Researcher: The target is a bacterial HTH tetR-type domain-containing protein.

Target sequence: MVTVSTSPAAYHHGNLRDALLAAGLQALEGPGGKAPSLRELARAVGVSPTAVYRHFPDKHALDKALAREGLKLLGNEQAVAAKEAGGGAAGFAATGRTYVRFALAHPALFRLMFTQGHPVGDGEAPDEARALLTANTQALASDPERAELLALQAWSIAHGIAMLMLDGRIPADDALIERMLDTKSVFP

Starting binder: MKLSREQMEELLKESKEAAKEFKAKAEKKYKEEGNPYKGAFYEGLSIAYSQLAKVLEEELEELDEEQ

The predicted pose of the binder on its target:
């Protein structure tokens, strides 16, 4: 009852859960960004640790929620890019380039999004990641199984390139993204 | 590219080897294990390294033409 936030901004902007997620996403930004501990999150928002634990019982729950927010952000950017490219094969290739650009713009969040594993890897892949793959490939194949396989192949192309750039194996520049992920390159 | 000629040549060799290795892994998943999802995953990785190799070949050819 008396665990209400003492931060006027958090109180006036809506529910505490949204404020905690926004602060967590902010902590992942910038040089050296990383997912905060629950106590760090409480300090950042100006609430008790008990108030945080009500929404996120442990670090895993917080990390999972932040990963889901990251997938929403990526999906929104991919939808815009696909539409601007005119849909179809060109739109799908644009989602691949957007994937790499997102990883470079948000490296800590990107790594967090896939800590649980990738769609065919070990561990539990979020349902949101599978939904995103399906949405991005829906127009490309005549049957659902083929569309899913195409989506997975295309995902691993873009993911491989993103990791090469994040790990410093190749330059992280926009011209290279365009060359490696143009429409012809994605559909050899 | 911000890589030296020697760095590009080494990366090209590594990229061709990685593409070949991932292609073989994909075929193993398809044929020996009957796993089309892991097959598609490794196929995609093979394609990524093949595209890197293609880009590096084009860069090296441009350097030779400028000589």
């Amino acid at each position: 009852m008396v665990t209400v936030s003492t931060s006027p901004a958090a109180y006036h902007h809506g529910n505490l859960r949204d404020a905690l997620l926004a602060a967590g996403l902010q902590a992942l930004e910038g040089p050296g960004g990383k997912a905060p501990s629950l106590r760090e999150l409480a300090r950042a928002v100006g609430v008790s640790p008990t108030a945080v634990y009500r929404h996120f019982p442990d670090k895993h729950a917080l990390d999972k929620a932040l990963a889901r927010e990251g997938l929403k952000l990526l999906g929104n950017e991919q939808a815009v890019a696909a539409k601007e490219a005119g849909g179809g094969a060109a739109g799908f290739a644009a989602t691949g380039r957007t994937y790499v650009r997102f990883a470079l713009a948000h490296p800590a969040l990107f790594r967090l999004m896939f800590t649980q594993g990738h769609p065919v890897g070990d561990g539990e892949a979020p349902d949101e990641a599978r939904a995103l793959l399906t949405a991005n490939t829906q127009a490309l194949a005549s049957d659902p199984e083929r569309a899913e396989l195409l989506a997975l192949q295309a995902w691993s192309i873009a993911h491989g390139i993103a990791m090469l750039m994040l790990d410093g194996r190749i330059p992280a520049d926009d011209a290279l993204i365009e060359r490696m992920l143009d429409t012809k390159s994605v559909f050899p | 590219m911000k890589l030296s000629r020697e760095q590009m040549e080494e990366l090209l060799k590594e990229s061709k080897e990685a593409a070949k290795e991932f292609k073989a892994k994909a075929e193993k998943k398809y044929k020996e294990e009957g796993n089309p999802y892991k097959g598609a995953f490794y196929e995609g990785l093979s394609i990524a390294y093949s595209q890197l190799a293609k880009v590096l070949e084009e860069e090296l050819e441009e350097l030779d033409e400028e000589q």

All structures and changes in binding here are computed, and none is confirmed by measurement.

I'd welcome your opinion on whether Y37M with G44W in the binder pushes predicted affinity up or down.

Modeller: Down, sharply. In the binder's second helix, Y37 lies against target E148, L149 and L152, while G44 grazes target Q153, S156 and I157. The variant cannot be placed reliably. Tryptophan may not fit where glycine sits, but the two substitutions are not separated.

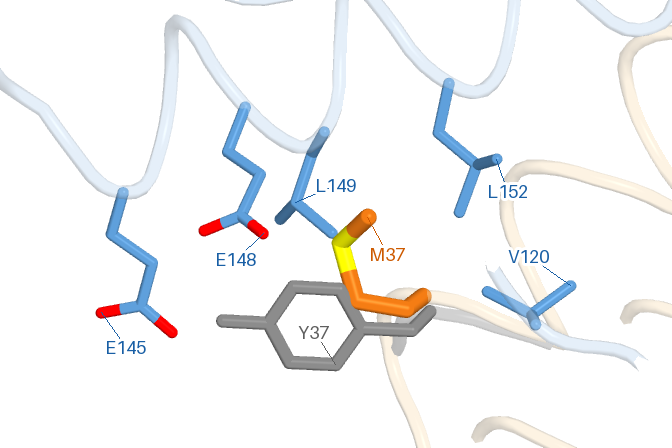
Y37M overlaid on the earlier pose near target E148, L149 and L152, with the old side chain gray, the new orange and target residues blue. These views use one predicted model apiece and draw its polar contacts as dashes; the text follows the consensus of the predictions, so the two can differ.

Researcher: Determine whether predicted binding rises after L45I.

Modeller: No, it falls. The backbone of L45, also in the second helix, hydrogen-bonds to target S156. Isoleucine touches that serine but loses the bond, perhaps because branching close to the backbone disturbs the local helix geometry.

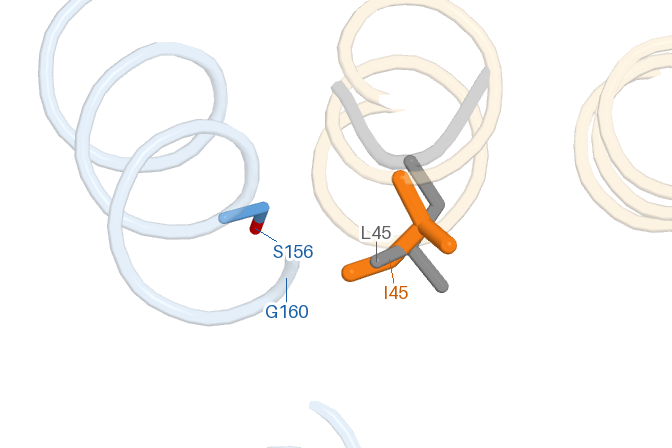
L45I beside target S156 and G160.

Researcher: Is the binder predicted to bind better with Y37K?

Modeller: Yes, better. Lysine keeps tyrosine's contacts with target E148, L149 and L152 and adds a salt bridge to E148. It probably suits this patch because its carbon chain can rest against the leucines while its positive tip reaches the glutamate. This variant becomes the baseline.

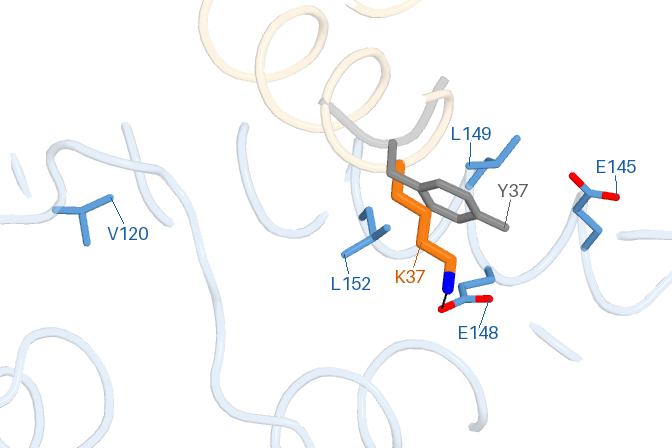
Y37K with target E148, L149 and L152.

Researcher: Do F41L and L45K together push predicted affinity up or down?

Modeller: Up. Leucine at 41 trades the ring's packing against target G123 and S156 for L152, and still touches W155. Both positions keep their backbone hydrogen bonds to S156, and binder A40 and V55 gain contacts with target Q153 and L176. The helix may seat better, though neither substitution can take the credit alone. Both join the baseline.

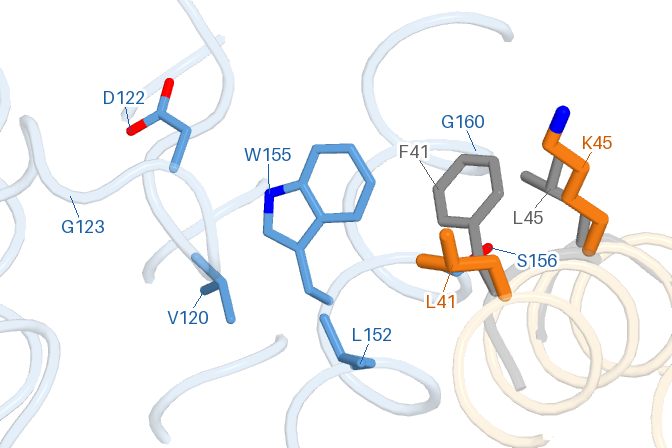
F41L and L45K around target L152, W155 and S156.

Researcher: Determine whether predicted binding rises after I47V, Y49W and Q51F.

Modeller: No, it falls steeply. In the middle of the second helix, the shorter valine keeps target I157 but loses Q153 and P188. Tryptophan meets target L164, as tyrosine does. Phenylalanine adds contact with I157 but cannot make glutamine's hydrogen bond to target S185. Binder A40 also leaves Q153, so several losses could contribute.

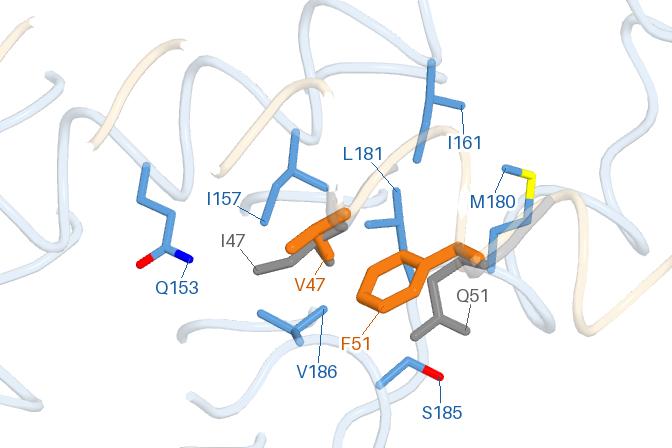
Q51F and I47V near target Q153, I157, M180 and S185.

Researcher: Does the modelled binding get better with V55F?

Modeller: No, much worse. Both side chains touch target L176 and R179, but elsewhere binder M1 loses L176 and A40 loses Q153. The ring may be too bulky for this spot, nudging the binder away from its other contacts.

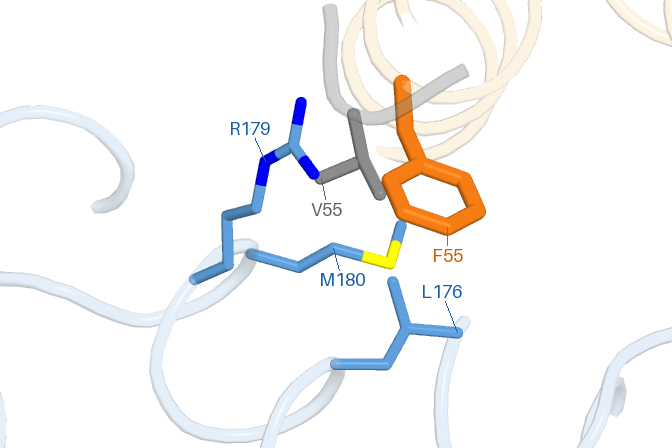
V55F against target L176, R179 and M180.

Researcher: Which way does L52Q push predicted affinity?

Modeller: Far down. L52 nestles against target I170 and M180, and with glutamine no dependable binding arrangement emerges. A polar amide is probably a poor substitute for leucine's fit between these hydrophobic side chains.

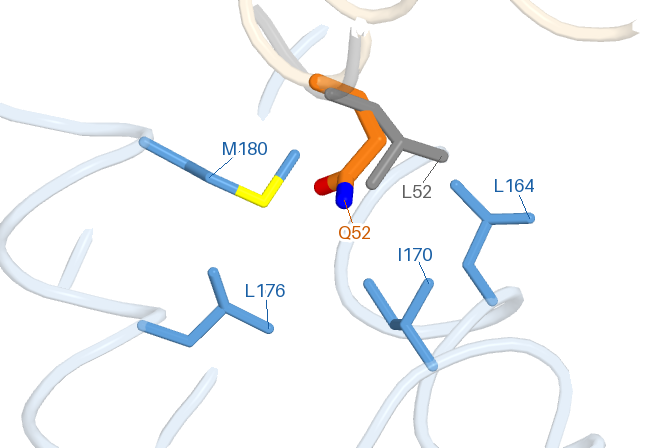
L52Q overlaid on the earlier pose near target I170 and M180.

Researcher: Does predicted binding rise after L11A?

Modeller: No, it falls a long way. L11, in the first helix, only brushes target R169 and I170, and alanine makes no lasting contact. Binder I47 loses target P188, while A48 gains G160. These small changes hardly explain the drop, so leucine may help support the binder's own fold.

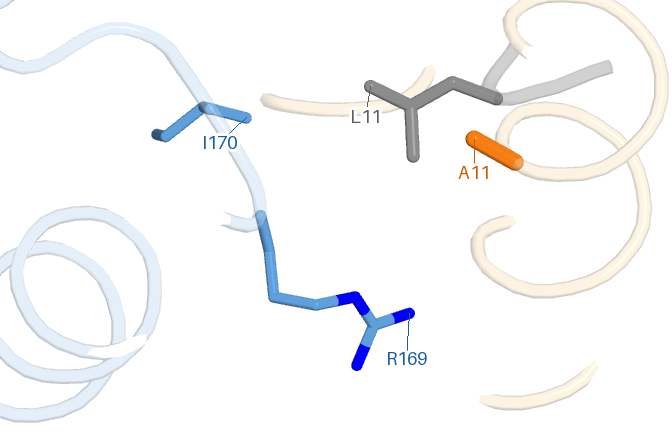
L11A near target R169 and I170.

Researcher: Is binding expected to be better with A40Y, L52M and E58Q?

Modeller: No, far worse. Tyrosine keeps target L149 but loses Q153. Methionine adds target L176 to leucine's contacts, and glutamine reduces a salt bridge with target R179 to a hydrogen bond. Binder A48 gains target I161, but M1 loses L176, L41 loses L152 and E14 loses its salt bridge to R169. This variant cannot tell us which substitution does the damage.

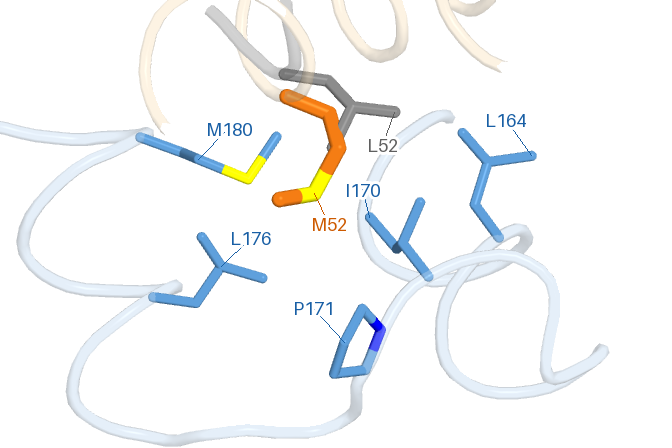
L52M among target I170, L176 and M180.

Researcher: I'd welcome your view on whether E14Q, E43Q and E59D push predicted affinity up or down.

Modeller: Up. Position 14, in the first helix, gives up its salt bridge and now just skims target R169. Position 43 still touches target Q153, and the shorter aspartate at 59 keeps the salt bridge to target R179. Binder V55 gains a backbone hydrogen bond to that arginine, which might help, as might shedding two negative charges. No single cause is isolated, and all three enter the baseline.

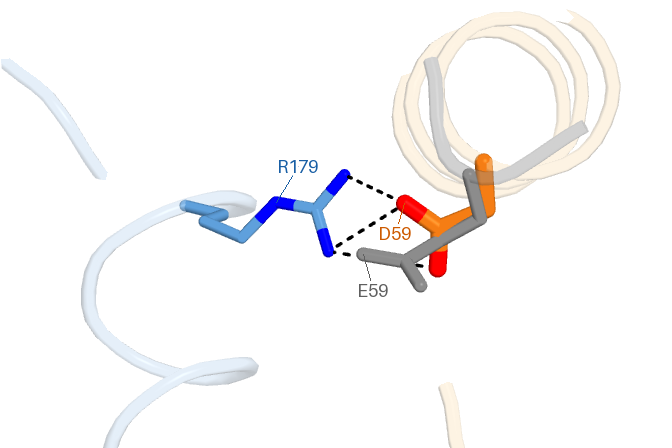
E59D beside target R179.

Researcher: Determine whether predicted binding rises after A48W.

Modeller: No, it falls heavily. Alanine's methyl group sits against target I157, and with tryptophan the binder finds no convincing placement. The helix probably lies too close to the target here to admit a large ring.

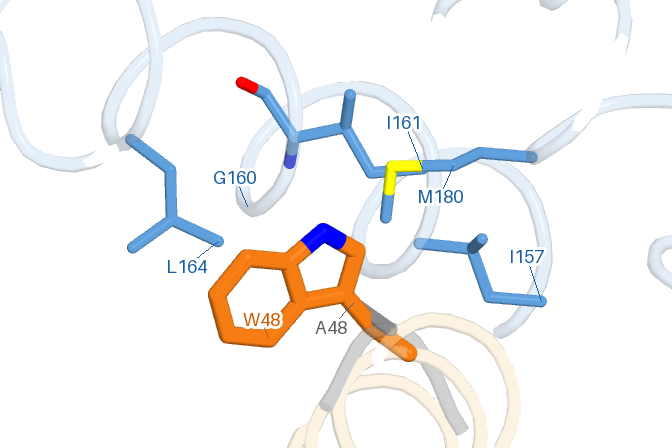
A48W overlaid on the earlier pose near target I157, G160 and I161.

Researcher: Is predicted binding better with Q14Y, K37E and D59G?

Modeller: No, much worse, and the complex becomes too uncertain to assign contacts. Q14 has little contact to lose, but K37E puts a negative charge beside target E148, and D59G removes an acid that pairs with target R179. Losing both salt bridges is a plausible cause, though tyrosine could also contribute.

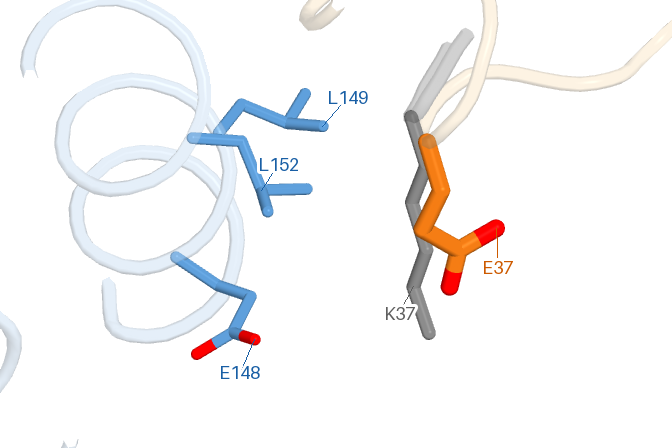
K37E near target E148, L149 and L152.

Researcher: Does A40L move predicted affinity up or down?

Modeller: Down, by a lot. Alanine touches target L149 and Q153, whereas leucine meets V120 and L152 in a shifted pose. New contacts form with target I161, I170 and P171, but binder P36 loses L149, Q43 loses Q153 and L41 loses its hydrogen bond to S156. The original seating seems to need a small residue here.

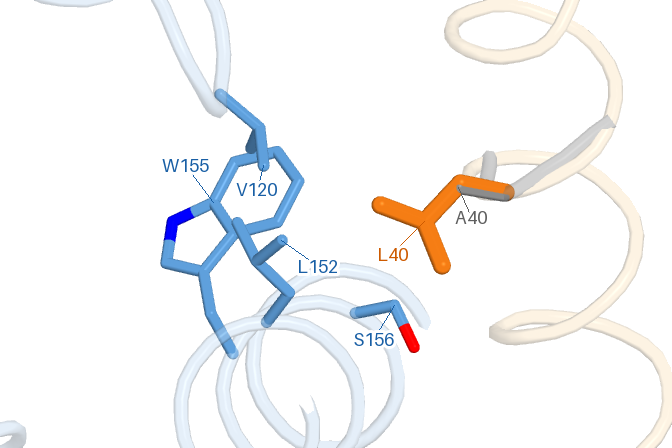
A40L near target V120, L152 and S156, with the old binder overlaid on the new pose.

Researcher: Does predicted binding rise after G39A, L41F and Q51A?

Modeller: No, it stays about flat, so the baseline is unchanged. Position 39 makes no regular target contact either way. Phenylalanine swaps target L152 for packing against V120 and S156, keeping W155 and the backbone hydrogen bond. Position 51 trades target S185 for M180. These positions seem to have some latitude, although opposing effects could cancel.

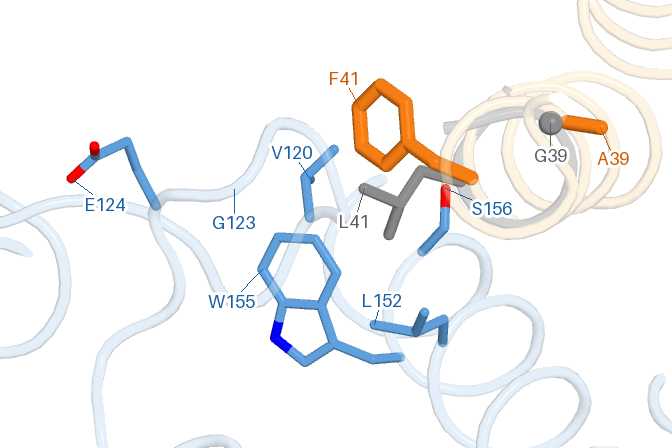
L41F and G39A near target V120, L152, W155 and S156.

Researcher: Is the binder predicted to bind better with L52M alone?

Modeller: No, far worse. Methionine keeps target I170 but loses M180. Since glutamine also fares poorly, the site appears to need leucine's branched shape as well as its hydrophobicity.

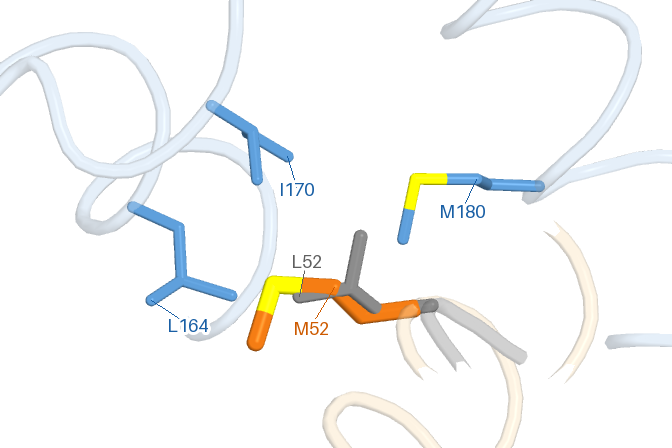
L52M with target L164, I170 and M180.

Researcher: Which way do M1Y and A40L push predicted affinity?

Modeller: Steeply down. At the binder's N-terminus, tyrosine keeps target L176 and exchanges P171 for D173, including a backbone hydrogen bond. Leucine at 40 leaves target L149 and Q153 for L152 and S156. Binder L52 gains L176, but P36 loses L149, and K37 loses both L152 and its salt bridge to E148. A40L is harmful alone, so it may account for the drop, leaving the effect of M1Y unclear.

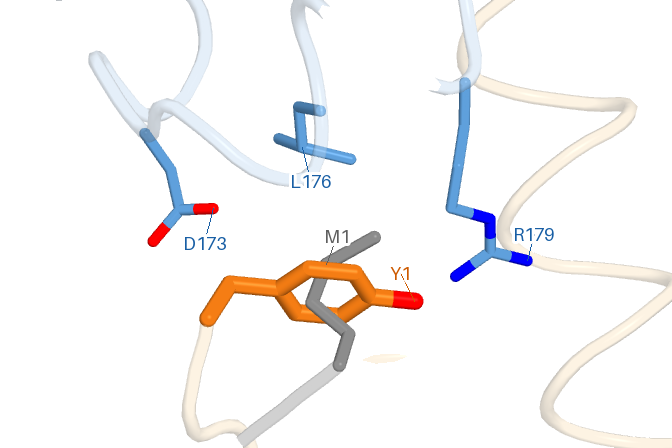
M1Y near target D173 and L176, with the old binder overlaid on the new pose.

Researcher: Which design is best overall?

Modeller: The baseline carrying E14Q, Y37K, F41L, E43Q, L45K and E59D. It is predicted to bind far better than the starting binder, with a confidently modelled interface.

Final binder: MKLSREQMEELLKQSKEAAKEFKAKAEKKYKEEGNPKKGALYQGKSIAYSQLAKVLEEDLEELDEEQ

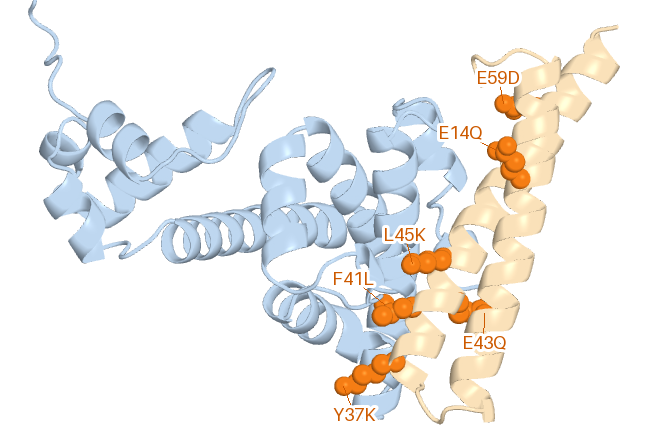
The final complex, with the target pale blue, the binder pale orange and side chains that differ from the start as orange spheres.

Researcher: What does this target want from a binder?

Modeller: The predictions favor a closely seated second helix with complementary charges toward its ends: lysine at 37 for target E148, and acids at 58 and 59 for target R179. Between them, they favor leucine or phenylalanine at 41 against target W155, leucine at 52 against I170 and M180, and backbone hydrogen bonds from 41 and 45 to S156. Binder I47 and Y49 cover target I157 and L164, though neither is tested alone.

They also favor small side chains where space seems tight, with alanine at 40 and 48, valine at 55 and possibly glycine at 44. They argue against added bulk at those positions, isoleucine at 45, glutamine or methionine at 52, trimming L11 to alanine and, less certainly, an acid at 37.